User: The target is an oxidoreductase molybdopterin-binding domain-containing protein from Streptomycetaceae.

Target sequence: MVAVPLAELVLTGDLTRPVRLTVPDLLGWPQHRARVSFDCATSGVRRHRFAGPRLYDVLADAGPGFDPARRKDRLRFLIDVAGADGHRTLLSWAEIDPDFGAAPVLLAVALDDVPLDGDGPQLVLPQDRCGARYVSGIRAIRVDGGYGAGAVAA

Starting minibinder sequence: MSPEARRIRGFLEQMLEAGDISQEQFDRTWEMANALKSPEERREMLIMLYAVYRAIKAAKAAQ

Co-folded model of the target and the binder:
């Protein structure tokens, strides 16, 4: 077998454990499947299968900088996902947190059973009506607390 | 447990559940992973385990 290059994805921002991850790293979390369908005007409906960990599980393990004394502190947090081709999107933390939106967003490591080792993980949002937020070849995810720490209005 | 060690264990657990390795292979490999001293060593082990995993899956697909 020829060695396959491994794309790196960095987790940065307001994290206690910033980290660089590859597809093998992402196989260390529980894996989930999502089947999605897109209606392409020229090709009809296209169906794809994705497999990978939940974005929430991966980011929670990196230790987001929530203030534990303030239950609402999580509400100010954003997730900035950037791909190798420059495509970029935002999610809120609350959108994917099981206590709030619980959206089943994945960091997919396989597309139609083809591993994404060299291309890099893909953001998958099965709850979205279209694929505009599906960032391919993710290279960076930044967790951002929004406005300044300690400035939260009483 | 370090985040790197946890990822190795999670990967080994998935291989065990899939029948890719035996319980004995799981125990021996985890013991070796626990004996590693640095994150770099653990990352190298994870990459090696991934290569083994890919080879196992390729062999199964050829059947």
């Amino acid at each position: 077998m020829v060695a396959v290059p491994l794309a790196e994805l960095v987790l940065t921002g307001d994290l206690t454990r910033p980290v660089r991850l590859t597809v093998p790293d992402l196989l260390g979390w529980p894996q989930h499947r999502a089947r999605v369908s897109f209606d392409c005007a020229t090709s009809g409906v296209r169906r794809h299968r994705f497999a990978g960990p939940r974005l929430y599980d991966v980011l929670a393990d990196a230790g987001p900088g929530f203030d534990p004394a303030r239950r609402k502190d999580r509400l100010r947090f954003l997730i900035d996902v950037a791909g190798a081709d420059g495509h970029r999107t935002l999610l809120s933390w609350a959108e994917i947190d099981p206590d709030f939106g619980a959206a089943p967003v994945l960091l997919a490591v396989a597309l139609d059973d083809v591993p994404l080792d060299g291309d890099g993980p893909q953001l998958v949002l099965p709850q979205d009506r279209c694929g505009a937020r599906y960032v391919s070849g993710i290279r960076a995810i930044r967790v951002d607390g929004g406005y300044g720490a300690g400035a939260v209005a009483a | 447990m370090s985040p790197e060690a946890r990822r190795i264990r999670g990967f080994l657990e998935q291989m065990l559940e899939a029948g890719d390795i035996s319980q004995e292979q799981f125990d021996r490999t985890w013991e070796m992973a626990n004996a590693l001293k640095s994150p770099e060593e653990r990352r190298e082990m994870l990459i090696m385990l991934y290569a083994v995993y890919r080879a196992i899956k390729a062999a199964k697909a050829a059947q």

Expert: Every structure and effect described here rests on a model's prediction of the interface, not on measurement.

User: What does Q14F do to the binder?

Expert: Predicted binding is reduced. Gln14, in the binder's first helix, hydrogen bonds to the backbone of target Leu27 and Trp29. Phenylalanine has no polar group to make those bonds, which may explain the loss, though the edited binder cannot be placed reliably on the target.

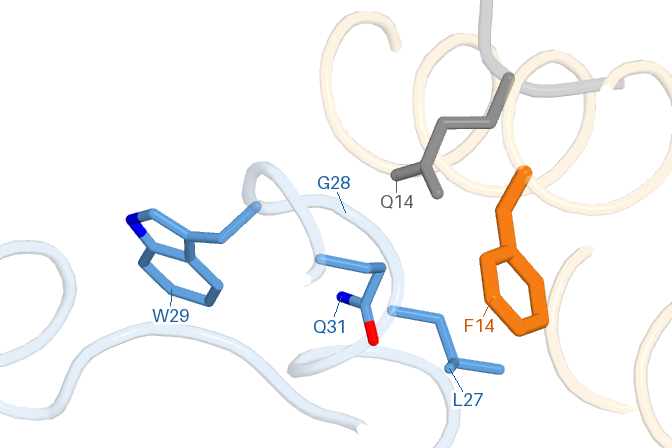
Q14F is shown near target Leu27, Trp29 and Gln31, with the old side chain gray, the new one orange and target residues blue. In every panel, a dashed line is a polar contact in that particular model; the description keeps to bonds found in a majority of the models.

User: What about F11Y, made on the starting design?

Expert: Predicted affinity decreases sharply. Phe11, also in the binder's first helix, rests against target Leu27. Tyrosine adds only a hydroxyl, but burying one without a partner is costly. That is a possible cause, since the prediction leaves the new ring's position uncertain.

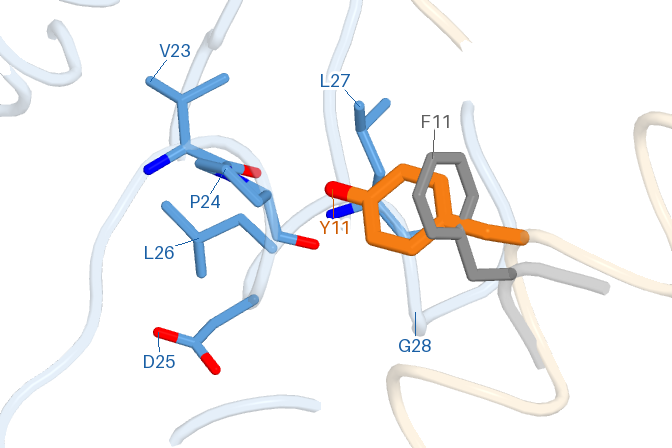
F11Y is laid onto the earlier design's pose, beside target residues Val23 through Gly28.

User: How does L46F fare?

Expert: The modelled interface deteriorates greatly. From the binder's third helix, Leu46 fits against target Pro24 and Asp25. No dependable binding arrangement emerges with phenylalanine, whose larger, rigid ring may not follow this surface as a branched aliphatic side chain does.

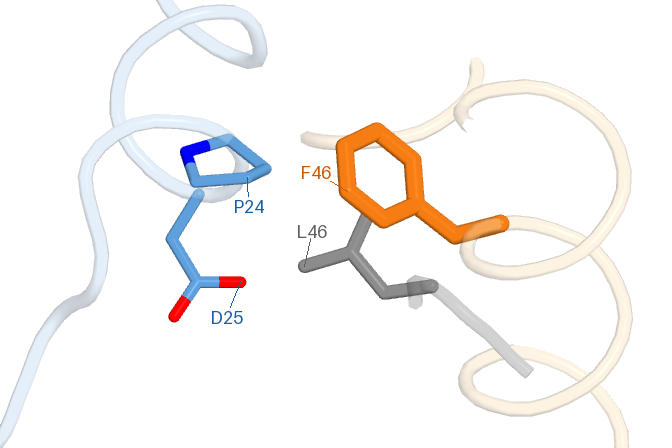
L46F appears with target Pro24 and Asp25.

User: And R6P?

Expert: Predicted binding is much weaker. Binder Arg6 forms a salt bridge with target Asp61. Proline removes the charge and can also distort the first helix, because it lacks a backbone amide hydrogen. Either could be why the model no longer settles on a complex.

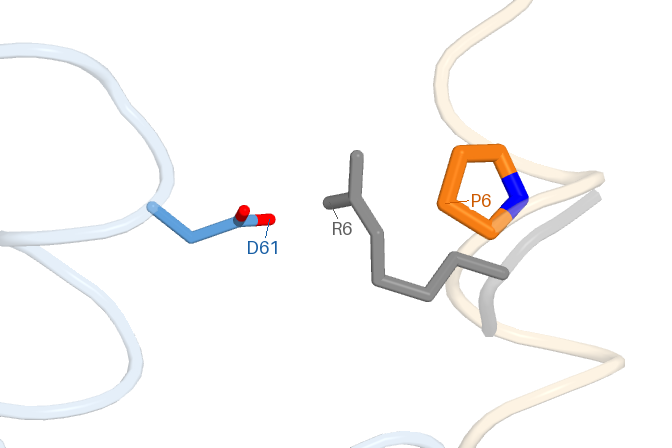
R6P is shown alongside target Asp61.

User: What happens with L46K?

Expert: Predicted affinity decreases. Lysine might seem a natural partner for target Asp25, which binder Leu46 touches along with target Pro24, but there is no trustworthy structure to support such a pairing. Binder Arg7 and Arg43 already engage that aspartate. With both lysine and phenylalanine faring worse, the position appears to prefer leucine's compact, nonpolar shape.

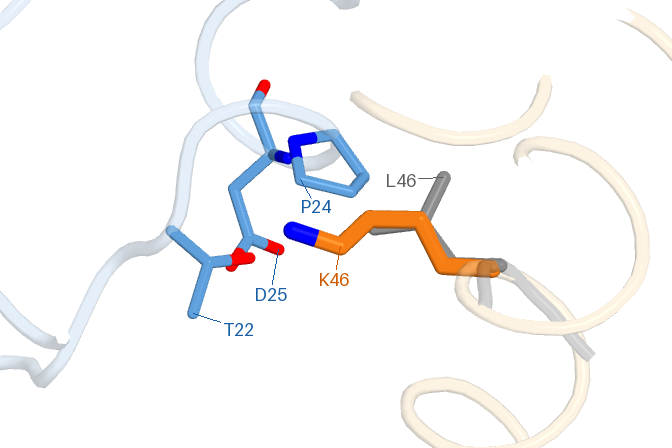
L46K is overlaid on the earlier pose near target Thr22, Pro24 and Asp25.

User: What is the effect of Q14E?

Expert: It greatly reduces predicted binding. Glutamate is about the size of glutamine, but it cannot donate hydrogen bonds to the target backbone at Leu27 and Trp29, and its charge would sit poorly beside carbonyl oxygens. The new contacts are unresolved, yet this and Q14F both suggest that the binder needs a donor here.

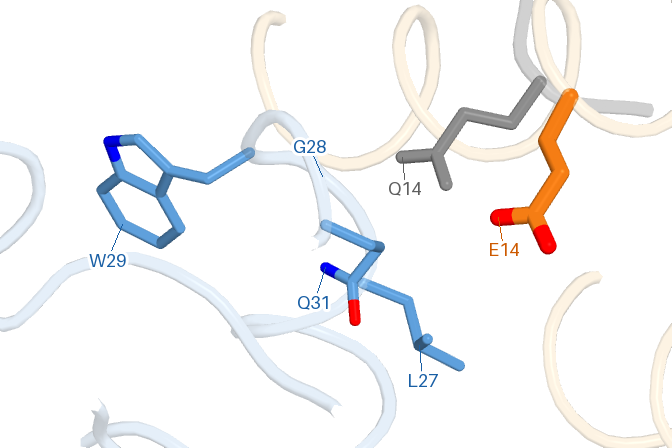
Q14E is superimposed on the earlier pose with target Leu27, Trp29 and Gln31.

User: How does the design with R7W compare?

Expert: Its modelled interface deteriorates badly. Arg7, in the binder's first helix, does two jobs: it lies against target Asp25 and Trp29, and it forms a salt bridge with that aspartate. Tryptophan offers a broad surface but no charge, and the design has no clear docking position. Lost charge, added bulk or both could be responsible.

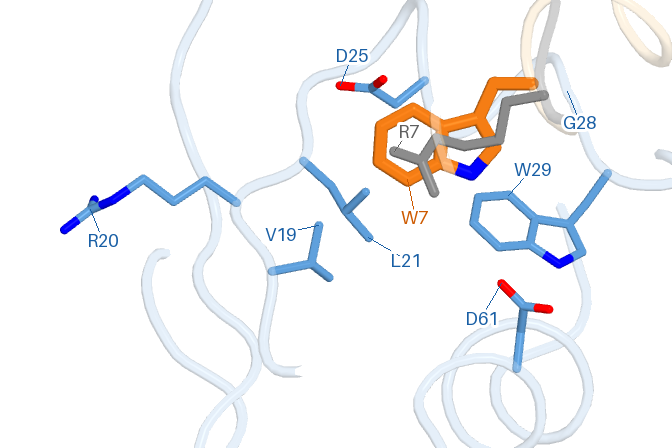
R7W is laid onto the earlier pose among target Leu21, Asp25, Trp29 and Asp61.

User: What does the combination F11I/Q14E/L46F give?

Expert: Predicted binding is weaker than for the starting design. The edits alter the binder's packing against target Leu27, its hydrogen bonds to the nearby backbone, and its fit over target Pro24 and Asp25. The loss is smaller than with Q14E or L46F alone, so the effects do not simply add. With the placement uncertain, the contacts cannot say why.

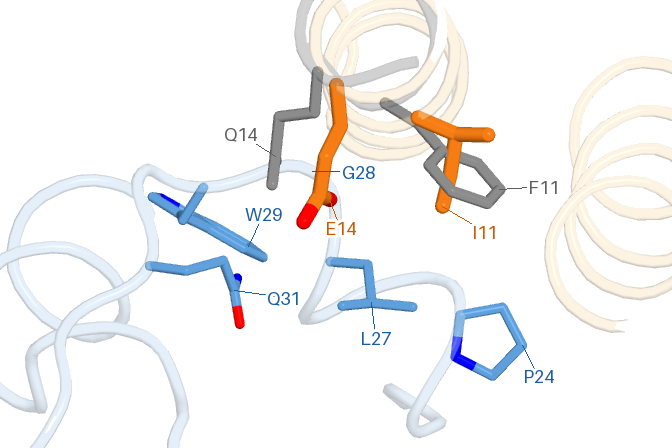
Q14E and F11I are overlaid on the earlier pose near target Pro24, Leu27, Trp29 and Gln31.

User: And R7M?

Expert: There is a large decrease in predicted affinity. Methionine is long and flexible like arginine, but it cannot form the salt bridge to target Asp25, and the model finds no convincing complex. Since a slim neutral replacement and a bulky one both fare poorly, charge probably matters at binder position 7. The starting sequence remains the best design so far.

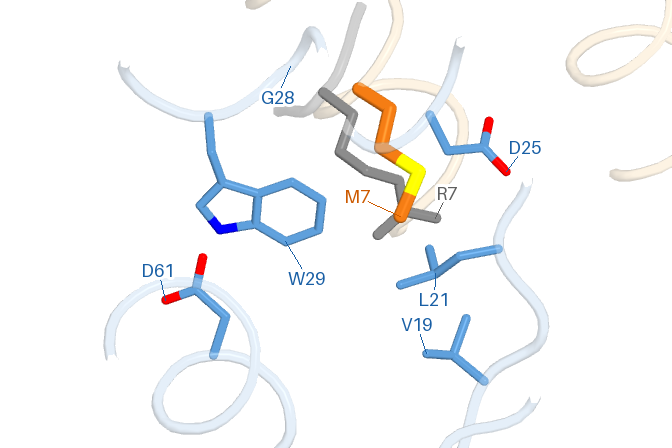
R7M is shown with target Leu21, Asp25, Trp29 and Asp61.

User: What comes of P39A/M45F/M48L?

Expert: Predicted binding is greatly improved, and this becomes the best design so far. All three positions lie in the binder's third helix, and none has a steady target contact beforehand. Afterward, Leu48 meets target Met1, while binder Ala39 and Phe45 still have no consistent partner on the target.

The new nonpolar contact may help, and the edits may also steady the helix or its packing within the binder. Because they arrive together, none can take the credit alone.

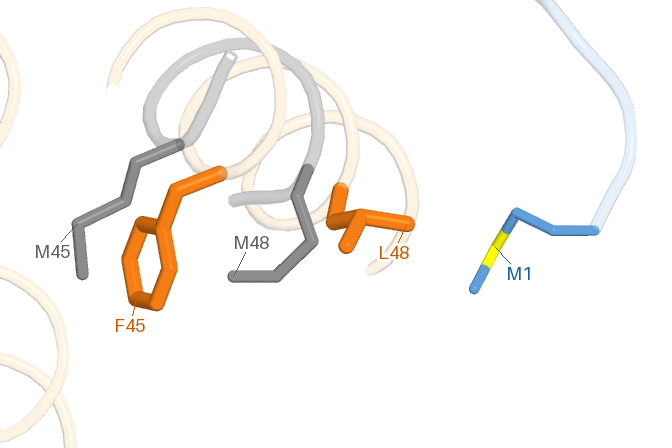
M48L and M45F are shown with target Met1.

User: With those edits carried forward, what does R7N/F11V/L48W do?

Expert: The modelled interface deteriorates severely. In the best design so far, binder Arg7 contacts target Leu21, Asp25 and Trp29, while binder Phe11 and Leu48 meet target Leu27 and Met1, respectively. Asparagine gives up charge and reach, valine shrinks a hydrophobic contact, and tryptophan adds bulk. The resulting geometry is unreliable, and although losing the salt bridge fits the earlier Arg7 results, the causes cannot be separated.

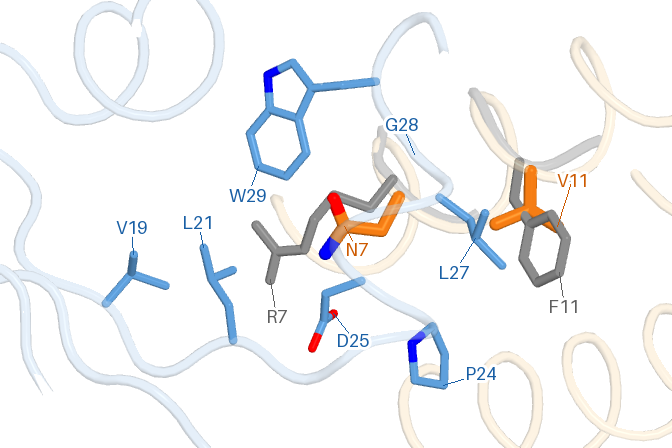
R7N and F11V are superimposed on the earlier pose beside target Leu21, Asp25, Leu27 and Trp29.

User: How about A51L?

Expert: Predicted affinity increases, so the edit is kept. Ala51, in the binder's third helix, makes no consistent contact with the target, whereas leucine reaches target Val4. The longer side chain plausibly covers nonpolar surface near the target's N-terminus that alanine leaves exposed. Binder Tyr50 loses its contact with target Val23, but the trade appears favorable.

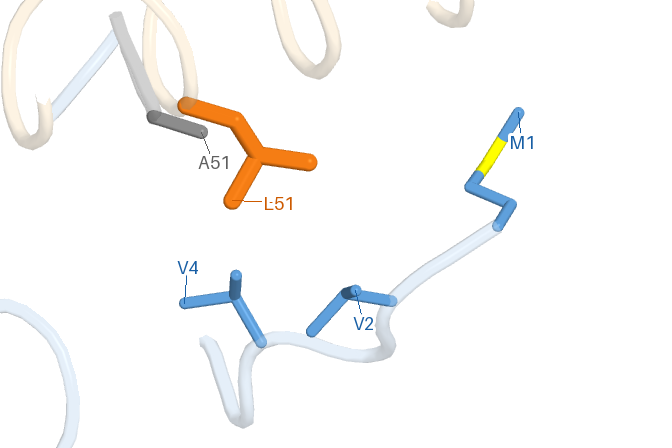
A51L appears beside target Met1, Val2 and Val4.

User: What is the result of F11W/L48R/Y50W?

Expert: Predicted binding is far weaker. Binder Tyr50, in the third helix, sits against target Pro24, Leu27 and Asp117 and hydrogen bonds to the aspartate. Binder Phe11 shares that target leucine, while binder Leu48 now only grazes target Met1. Two tryptophans could crowd the shared patch, and the tyrosine hydroxyl is gone, but with three edits and no credible complex, the cause stays open.

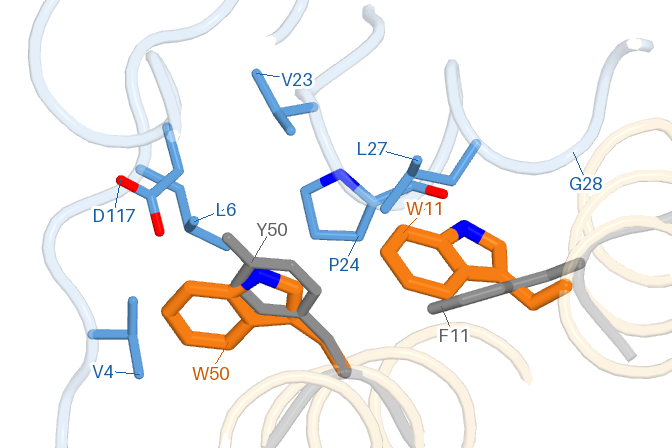
Y50W and F11W are laid onto the earlier pose near target Pro24, Leu27 and Asp117.

User: What does I47L change?

Expert: It reduces predicted binding. Either side chain at this position in the binder's third helix only brushes target Leu6, so the direct contact does not explain the result. Elsewhere, binder Arg43 loses its salt bridge with target Asp25. Different branching one helical turn away may shift the packing enough to disturb that pair.

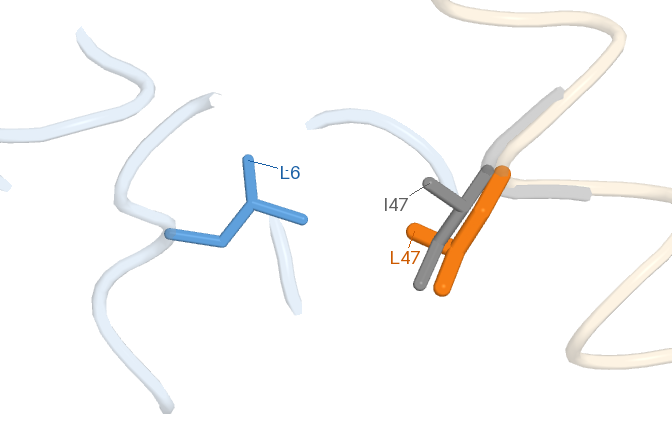
I47L is shown next to target Leu6.

User: And F11I/R43K/L48M?

Expert: Predicted affinity decreases steeply. The edits replace the binder's ring against target Leu27, an arginine paired with target Asp25, and a light contact with target Met1. Lysine keeps the positive charge but lacks arginine's reach and broad hydrogen-bonding group. That could matter, as could the lost ring, but the binder's placement is too doubtful to tell, and no edit is tested alone.

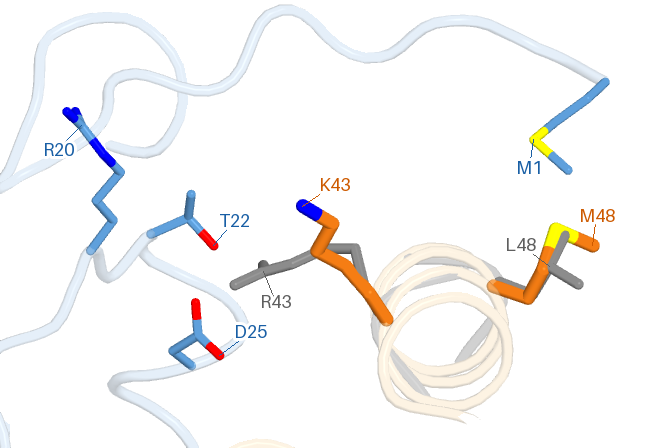
L48M and R43K are overlaid on the earlier pose with target Met1, Arg20, Thr22 and Asp25.

User: How does R7Y/Y50R/R54Q turn out?

Expert: Predicted binding is much reduced. Arg54, in the binder's third helix, lies against target Pro115 and forms a salt bridge with target Asp117. Glutamine cannot keep that charge pair, just as tyrosine at binder position 7 cannot keep the one with target Asp25. Y50R also puts a charge where a ring covers target Pro24 and Leu27. Any of these may contribute, and the new contacts cannot be established.

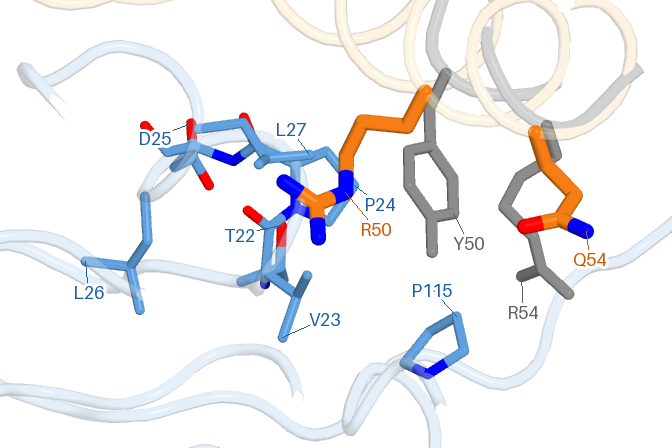
Y50R and R54Q are superimposed on the earlier pose near target Pro24, Asp25, Leu27 and Pro115.

User: What about Y53V?

Expert: The modelled interface deteriorates greatly. Tyr53 extends from the binder's third helix to target Leu27, whereas the shorter valine holds no steady contact. Binder Arg43 also swaps its salt bridge from target Asp25 to target Glu8. This suggests that the large ring helps set how the whole helix lies on the target.

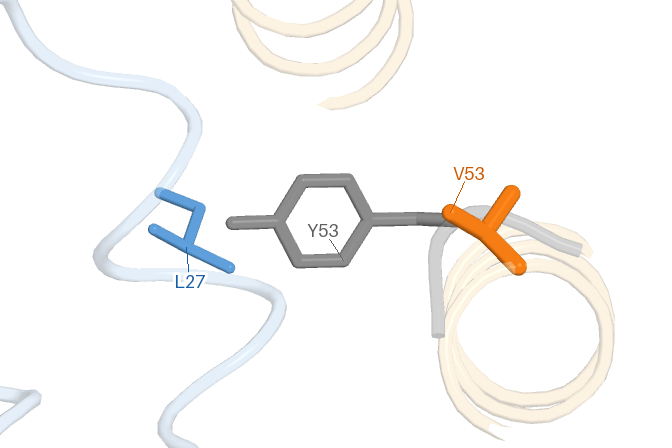
Y53V appears with target Leu27.

User: What happens with Q14N?

Expert: Predicted binding is stronger, making this the best design so far. Just before this edit, binder Gln14 rests against target Gln31, without the backbone hydrogen bonds it has in the starting design. Asparagine restores those bonds to target Leu27 and Trp29. Unlike phenylalanine or glutamate, it keeps a neutral amide, and being one carbon shorter seems to place that amide better against the loop.

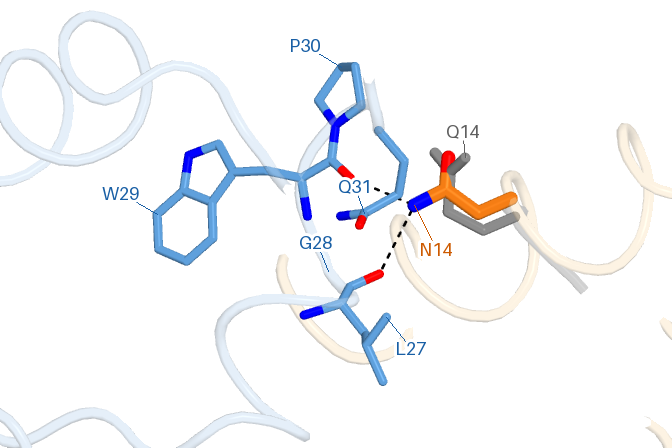
Q14N is shown beside target residues Leu27 through Gln31.

User: And Y50T on that design?

Expert: Predicted affinity decreases. Threonine still touches target Pro24 and Leu27, but it loses both the packing and the hydrogen bond with target Asp117, presumably because its hydroxyl cannot reach as far.

Binder Ile47 gains contacts with target Leu6 and Pro24. However, binder Arg7, Leu46 and Tyr53 lose their packing against target Leu21, Asp25 and Leu27, respectively, so the tyrosine appears to support the fit well beyond its own position.

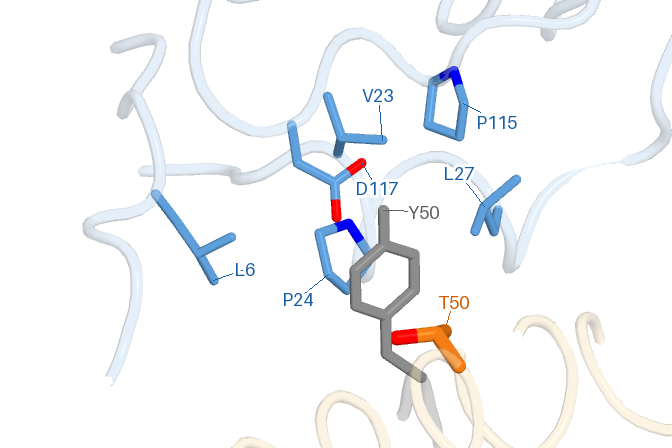
Y50T is shown among target Leu6, Pro24, Leu27 and Asp117.

User: Which design is best overall?

Expert: It is the one carrying Q14N/P39A/M45F/M48L/A51L, with a confidently modelled interface and much stronger predicted binding than the start.

Its sequence is: MSPEARRIRGFLENMLEAGDISQEQFDRTWEMANALKSAEERREFLILLYLVYRAIKAAKAAQ

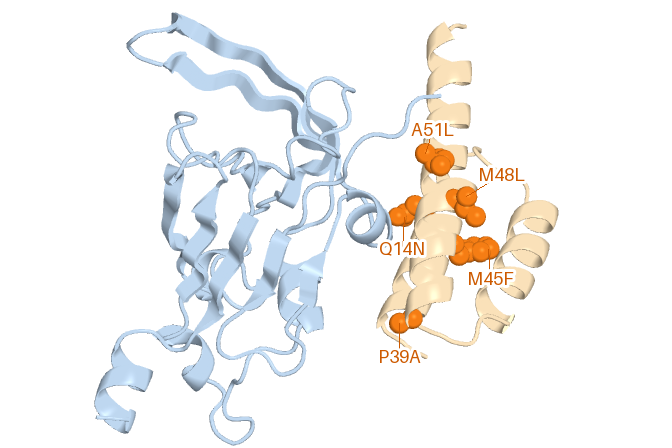
The whole final complex shows the target in pale blue and the binder in pale orange, with side chains that differ from the start as orange spheres.

User: What does this target want from a binder?

Expert: The predictions favor a nonpolar center flanked by salt bridges. Binder Phe11, Tyr50 and Tyr53 gather aromatic rings around target Leu27, while binder Leu46 and Tyr50 cover target Pro24. Around them, binder Arg7 and Arg43 pair with target Asp25, and binder Arg6 pairs with target Asp61 despite lying near target Arg17. Target Asp117 takes a salt bridge from binder Arg54 and a hydrogen bond from binder Tyr50. The case for Arg43 and Arg54 is less direct, since they change only in combinations.

At binder position 14, the predictions prefer a short neutral amide that can bond to the target backbone. They also favor leucine at position 51 and P39A/M45F/M48L as a group, although the contacts with target Met1 and Val4 are not among the final design's steady ones.

The changes to avoid are removing the charge of binder Arg7, putting proline at position 6, adding a hydroxyl to Phe11, shortening Tyr50 or Tyr53, exchanging Ile47 for leucine, and placing aromatic or charged side chains like those tried at positions 14 and 46. The predicted gains come from preserving the central contacts, refining one polar side chain, and adjusting nonpolar residues that start without a steady target contact.